A binder for this site on an XRE family transcriptional regulator from Pseudomonadota must cover nonpolar side chains while accommodating the acidic groups and exposed backbone among them. The site spans helices and loops, and any polar group buried there gives up water and needs a partner in return.

The target sequence is: MKNKRRSFGKILRQIRVQSGFTQEALGLESGIDRSYISLIERGESSPTLDTILQLCTALDISLSYLAAKYESEMQQE

The starting nanobody sequence is: QVQLVESGGGLVRTGGSLRLSCAASGSDAGNPSIKWYRQAPGLQREWIATIYRSGTTTYASSVEGRFTGSRENEETVYLYLNNLEPEDTAVYYCEVFKVILGVSYWGQGTQVTVSS

This is the structural model for those sequences.
Amino acid sequence: MKNKRRSFGKILRQIRVQSGFTQEALGLESGIDRSYISLIERGESSPTLDTILQLCTALDISLSYLAAKYESEMQQE
Amino acid sequence: QVQLVESGGGLVRTGGSLRLSCAASGSDAGNPSIKWYRQAPGLQREWIATIYRSGTTTYASSVEGRFTGSRENEETVYLYLNNLEPEDTAVYYCEVFKVILGVSYWGQGTQVTVSS
């Protein structure tokens, strides 16, 4: 559980930074509280599917793209 | 494919104002977040603002308070340049980065020249 959250948080942060978002801007664009985004990125919270989908929409990515990046990160862990 | 066209540059006196526009088109455009950069002669390209899909805008400290970004629609954003100084003289570019493709698209740029 913790390794899975940590890997997801790492990938979310990477995609967010690559896309040019601050945590604040991603929060505003997604409707997800900025502090919750911070917890997710640090691996301290497990997002719901609804939260994941809202983040994908704001970042202009597909769920499958996010899933592929996550699976690749898990293989390296 | 994303095509970007900047416009609105020109020659203005110190203290003047300009409105730049960036129009995004093409099969992959979508409603993209659009970043503004500038490049003065002999210097590195400098990020100055990001206009997100909703119109929310963030700024580099060098322009905060003087420049204002807004989104007109899904294709077009504006960057309002106020209280211009000679140091703001540069070619201004917009960029779209498509994360899924791993590719940046750039416009040709629009020249802003601020005379004393």
């Amino acid at each position: 559980m913790k390794n899975k959250r940590r890997s997801f948080g790492k990938i979310l942060r990477q995609i967010r930074v690559q896309s040019g978002f601050t945590q604040e801007a991603l929060g505003l664009e997604s409707g997800i509280d900025r502090s919750y985004i911070s917890l997710i990125e640090r691996g301290e919270s497990s997002p719901t599917l609804d939260t994941i989908l809202q983040l994908c929409t704001a970042l202009d990515i597909s769920l499958s793209y996010l899933a592929a990046k996550y699976e690749s990160e898990m293989q390296q862990e | 494919q994303v095509q970007l066209v900047e416009s609105g540059g020109g020659l203005v006196r110190t203290g003047g104002s300009l409105r730049l526009s960036c129009a995004a088109s093409g099969s992959d455009a979508g409603n993209p977040s659009i970043k503004w950069y500038r490049q003065a002669p002999g210097l590195q390209r400098e990020w100055i603002a990001t206009i997100y899909r909703s119109g929310t805008t963030t700024y580099a400290s060098s322009v905060e308070g003087r420049f204002t970004g807004s989104r007109e629609n899904e294709e077009t954003v504006y960057l309002y340049l106020n209280n211009l100084e000679p140091e703001d003289t540069a070619v201004y570019y917009c960029e779209v980065f498509k994360v899924i493709l791993g590719v940046s698209y750039w416009g040709q740029g629009t020249q802003v020249t601020v005379s004393s």

Residues are numbered sequentially along each chain, not by an antibody scheme. All structures and outcomes here come from a structural model and are plausible predictions, untested by experiment.

At the outset, the nanobody's CDR2 meets the target through Tyr52, Arg53 and Ser54. In CDR3, Phe97 rests against target Gln18, Lys98 pairs with target Asp60, and Val99 and Ile100 lie against target Ile61 and Tyr65. Each candidate carries a replacement in the nanobody and is compared with the parent, the best design up to that point.

The first candidate, p.Tyr52Leu, is inferior by the score. The parent's tyrosine hydrogen bonds to the backbone of target Gly20 and packs against Gly20, Phe21, Ala25 and Glu29. Leucine has neither ring nor hydroxyl, and the model finds no reliable placement for this candidate.

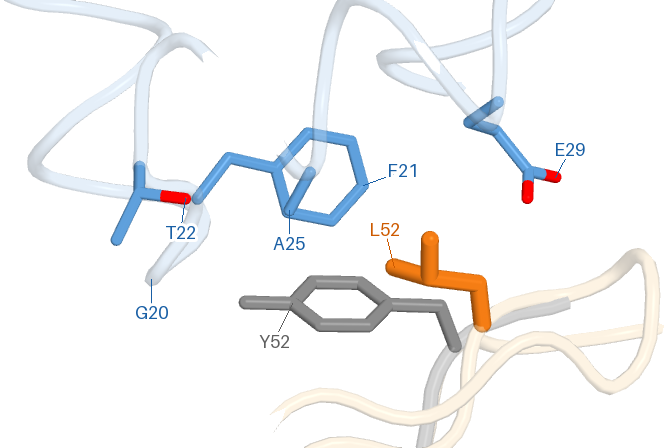
The p.Tyr52Leu replacement near target Gly20, Phe21, Ala25 and Glu29, with the old side chain in gray, the new in orange and target residues in blue. Here and below, any dashes link polar atoms that lie close in one sampled model; a bond that most other predictions lack is treated as absent in the text.

With p.Tyr52Thr, the result is also inferior. Threonine has a hydroxyl, but probably too near the main chain to reach where tyrosine's does. The pose is again uncertain.

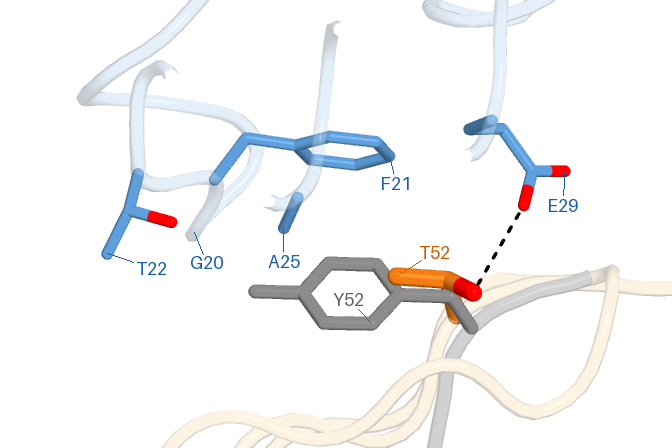
The p.Tyr52Thr replacement near target Gly20, Phe21, Ala25 and Glu29.

The p.Thr56Met candidate is level with the parent. Threonine only grazes target Leu28 and Glu29, whereas the longer methionine lies against Ala25 and Leu28. The extra nonpolar contact brings no evident gain, and Thr56 stays.

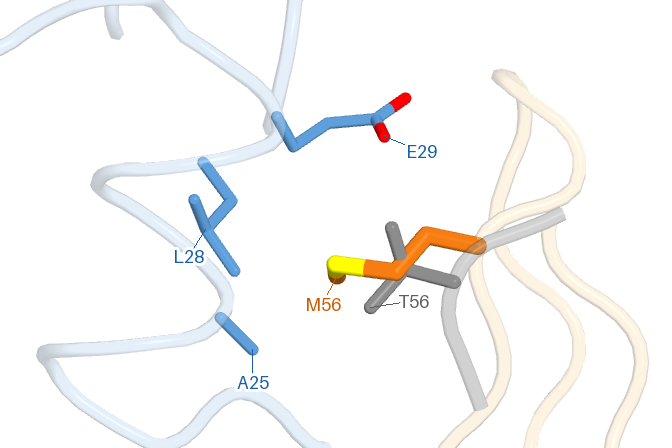
The p.Thr56Met replacement near target Ala25, Leu28 and Glu29.

By the score, p.Ser54Asn is inferior. The parent's serine hydrogen bonds to target Glu29 through both backbone and side chain. The larger amide may disturb that arrangement, although the pose is too uncertain to tell.

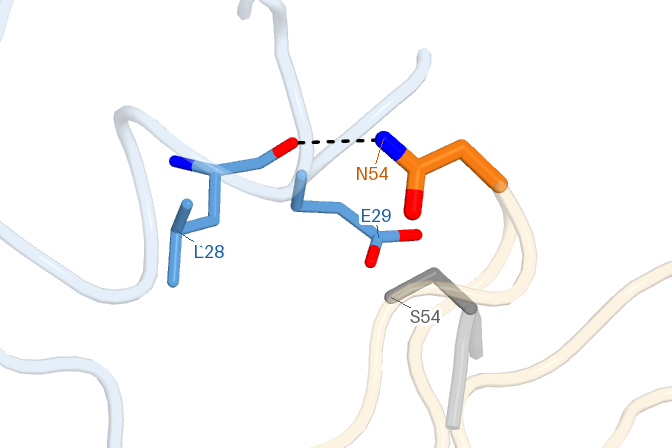
The p.Ser54Asn replacement near target Leu28 and Glu29.

The p.Ile100Gln candidate is far superior by the score. Glutamine keeps isoleucine's packing against target Ile61 and Tyr65 and adds hydrogen bonds to the backbone and side chain of Ser62. Its methylenes can cover nonpolar surface while its amide satisfies polar partners, which probably explains the gain.

Nearby, the binder's Val99 trades target Ser19 and Ile61 for Ile15, Gln18 and a backbone hydrogen bond to Tyr65. The binder's Arg53 loses its salt bridge to target Asp60. This candidate becomes the parent.

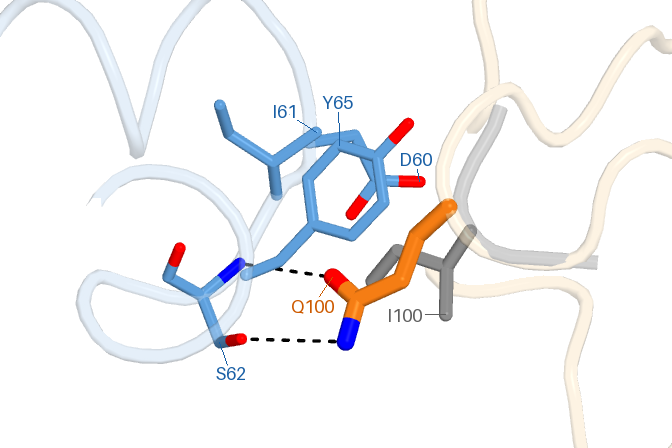
The p.Ile100Gln replacement near target Asp60, Ile61, Ser62 and Tyr65.

On the new parent, p.Tyr52Leu is inferior. Leucine preserves the packing against target Phe21, Ala25 and Glu29 but cannot hydrogen bond to Gly20, suggesting that nonpolar contact alone is insufficient. The binder's Arg53 also exchanges its hydrogen bond to the backbone of target Thr57 for a salt bridge to Asp60.

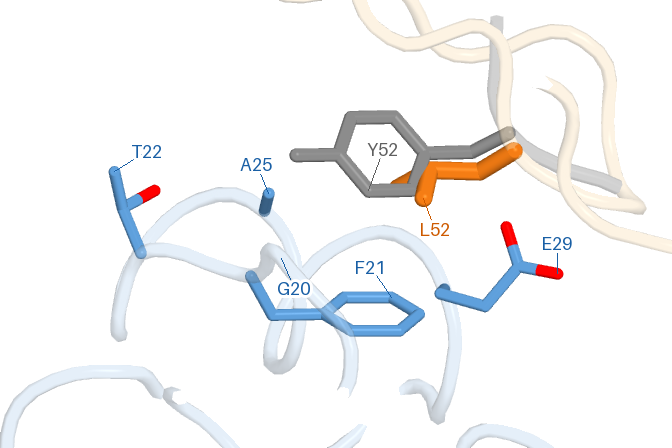
The p.Tyr52Leu replacement in the Gln100 parent, near target Gly20, Phe21, Ala25 and Glu29.

The score ranks p.Arg53Asn as inferior. Arginine reaches the backbone of target Thr57, whereas the shorter asparagine makes only a main-chain hydrogen bond to Glu29. The binder's Val99 also loses its bond to target Tyr65. Both length and positive charge may matter on this acidic surface.

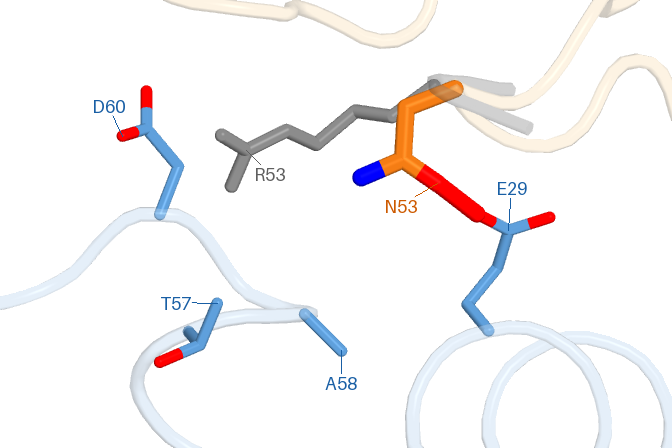
The p.Arg53Asn replacement near target Glu29, Thr57, Ala58 and Asp60.

For p.Thr56Ser, the score is essentially unchanged. In this parent threonine hydrogen bonds to target Glu29, and serine does the same. The methyl group appears dispensable, but the replacement offers no advantage and is not kept.

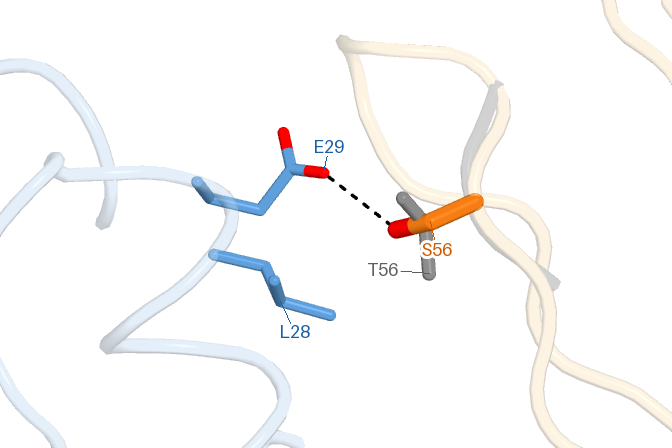
The p.Thr56Ser replacement near target Leu28 and Glu29.

The p.Gln100Tyr candidate proves far inferior. Tyrosine still lies against target Tyr65 but gives up Ile61 and both hydrogen bonds to Ser62, while the binder's Val99 leaves target Ile15. A rigid ring seems unable to place a polar group where the flexible glutamine does.

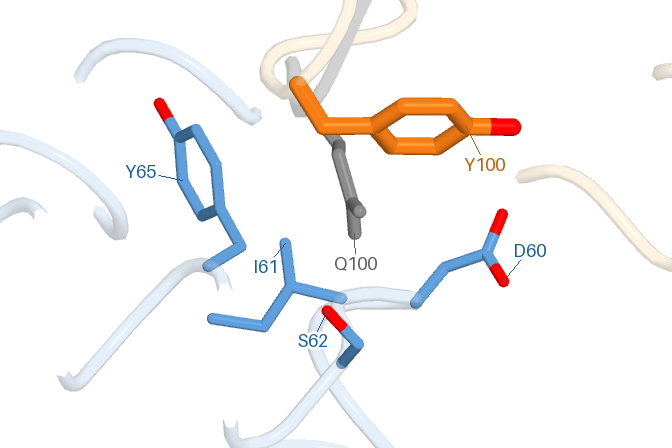
The p.Gln100Tyr replacement near target Asp60, Ile61, Ser62 and Tyr65.

In CDR1, p.Ser33Gln scores about the same as the parent. Serine scarcely reaches target Phe21, and glutamine packs against it. As with methionine at binder position 56, additional contact is not enough to displace the parent.

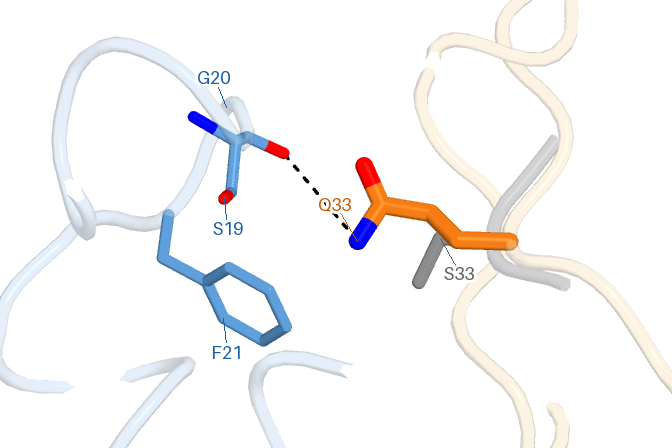
The p.Ser33Gln replacement near target Ser19, Gly20 and Phe21.

The score hardly distinguishes p.Phe97Tyr from the parent. Either ring rests against target Gln18, and the added hydroxyl finds no hydrogen-bonding partner on the target. Phe97 is retained.

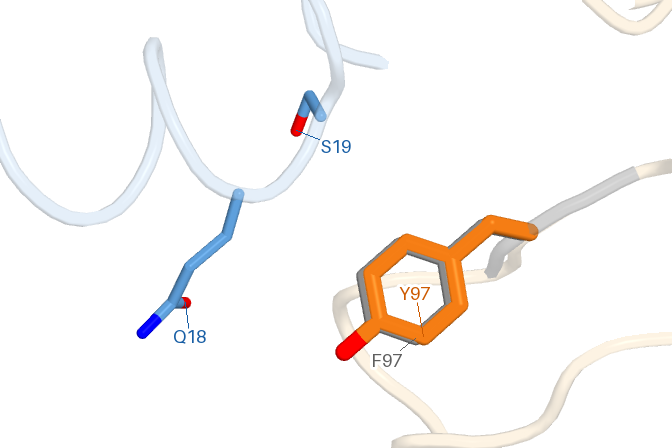
The p.Phe97Tyr replacement near target Gln18 and Ser19.

Made in the current parent, p.Tyr52Thr is inferior by the score. Threonine touches target Phe21 and Glu29 and hydrogen bonds to the latter, but loses Ala25 and the bond to Gly20. Neither the new hydrogen bond nor a restored salt bridge from binder Arg53 to target Asp60 appears to compensate.

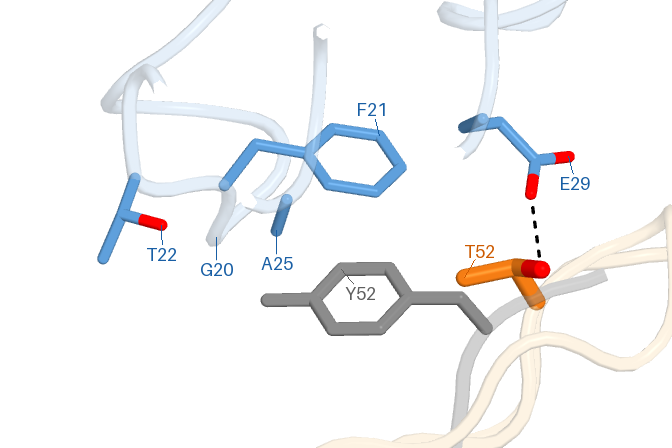
The p.Tyr52Thr replacement in the Gln100 parent, near target Gly20, Phe21, Ala25 and Glu29.

The p.Tyr52Lys candidate is far inferior. Although lysine could in principle pair with target Glu29, no dependable pose emerges. A flexible, charged chain is probably a poor substitute for a ring lying against target Phe21 and Ala25.

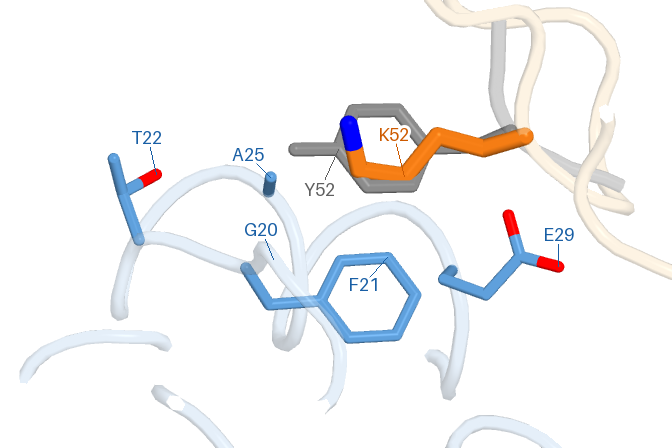
The p.Tyr52Lys replacement near target Gly20, Phe21, Ala25 and Glu29.

With p.Ser54Asp, the score is far inferior to the parent's. A hydroxyl that hydrogen bonds to target Glu29 gives way to a carboxylate. Repulsion between the two acids is a likely cause, though the model cannot place this candidate with confidence.

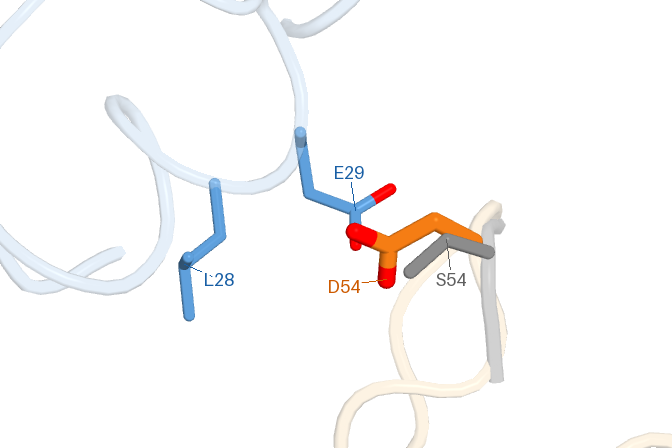
The p.Ser54Asp variant laid onto the parent's pose, near target Leu28 and Glu29.

The p.Lys35Asp candidate is likewise far inferior. The CDR1 lysine only brushes target Gln18, Ser19 and Gly20, and the candidate has no trustworthy pose, so the contacts do not explain the size of the loss. Charge reversal may oppose the acidic site or disturb the nanobody itself.

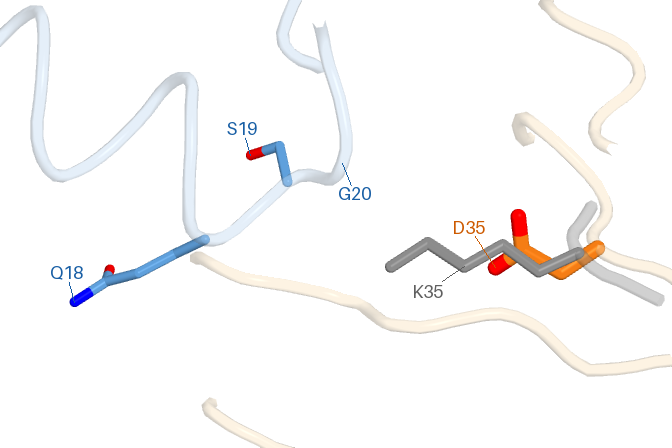
The p.Lys35Asp replacement near target Gln18, Ser19 and Gly20.

By the score, p.Tyr52Gln is far inferior. Glutamine retains only the contact with target Phe21, losing Ala25, Glu29 and the hydrogen bond to Gly20. The amide that suits binder position 100 apparently cannot stand in for a broad ring with a hydroxyl at its tip.

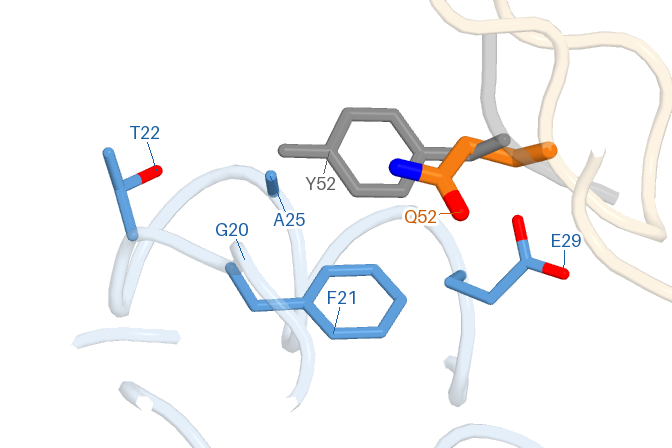
The p.Tyr52Gln replacement near target Gly20, Phe21, Ala25 and Glu29.

In the Gln100 parent, p.Ser54Asn is inferior. Asparagine keeps the main-chain bond to target Glu29 and packs against that residue, but its side chain hydrogen bonds to the backbone of Leu28 instead. Target Glu29 gains a salt bridge with binder Arg53 and loses contact with binder Tyr52, a rearrangement that may cost more than it returns.

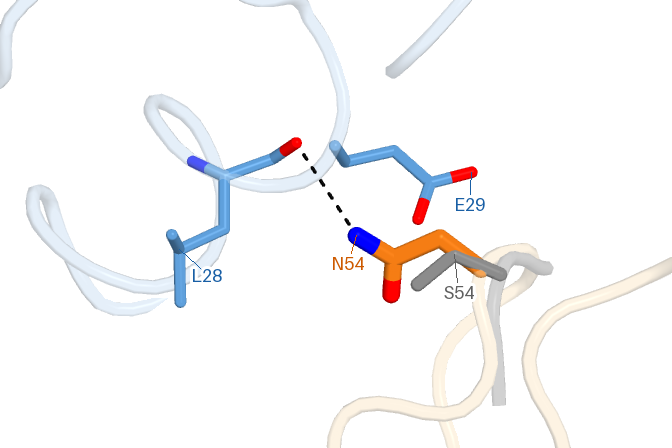
The p.Ser54Asn replacement in the Gln100 parent, near target Leu28 and Glu29.

The p.Ser54Lys candidate is far superior by the score and becomes the parent. Lysine keeps the main-chain bond to target Glu29 and packs against it, giving up serine's side-chain hydrogen bond. Binder Arg53 regains its salt bridge to target Asp60, and binder Thr56 packs against target Ala25. Binder Val99 loses its contact with target Gln18 and its bond to Tyr65.

Lysine itself forms no salt bridge in the model. Still, the order of outcomes at this position, with lysine above serine, asparagine below it and aspartate far below, suggests that positive charge near target Glu29 helps.

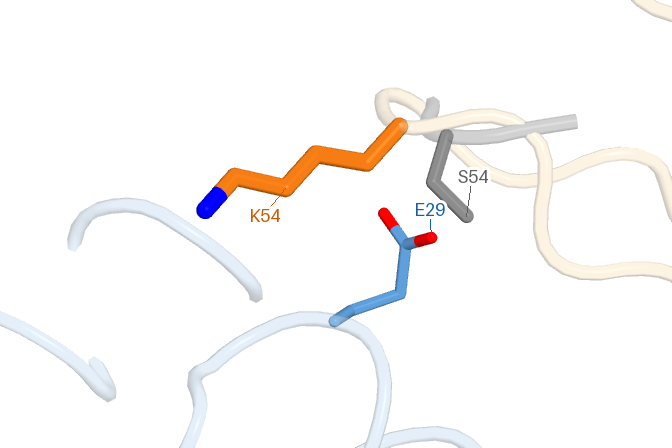
The p.Ser54Lys replacement beside target Glu29.

The best design overall is therefore p.Ser54Lys + p.Ile100Gln. It is far superior to the starting nanobody by the score, and its interface is predicted with confidence.

Its sequence is: QVQLVESGGGLVRTGGSLRLSCAASGSDAGNPSIKWYRQAPGLQREWIATIYRKGTTTYASSVEGRFTGSRENEETVYLYLNNLEPEDTAVYYCEVFKVQLGVSYWGQGTQVTVSS

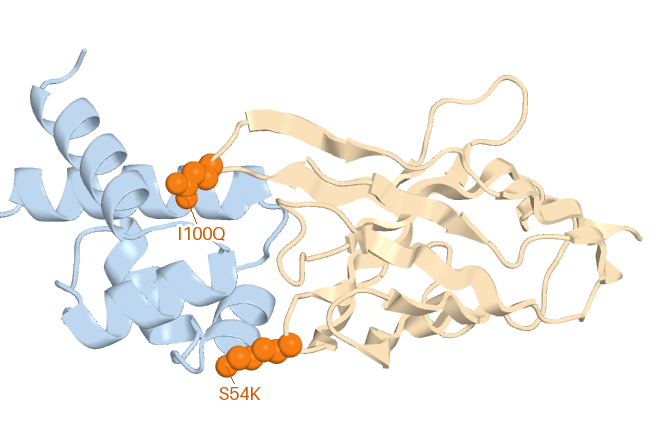
The final complex, with the target in pale blue, the binder in pale orange and the side chains that differ from the start as orange spheres.

For this target, the predictions favor tyrosine at binder position 52, covering target Phe21, Ala25 and Glu29 while hydrogen bonding to the Gly20 backbone. At binder position 100 they favor glutamine, which bonds to target Ser62 while lying against Tyr65. They also favor basic side chains facing the target's acids: Lys54 beside Glu29, and Arg53 and Lys98 paired with Asp60, although Lys98 is never varied. Binder positions 33, 56 and 97 tolerate the replacements tried without benefiting from them.

The predictions disfavor aspartate at binder positions 35 and 54, asparagine at 53 and 54, tyrosine at 100, and every substitute tried for Tyr52. Added contact alone is not rewarded, and the gains come where a side chain's polarity or charge appears to match the target groups beside it.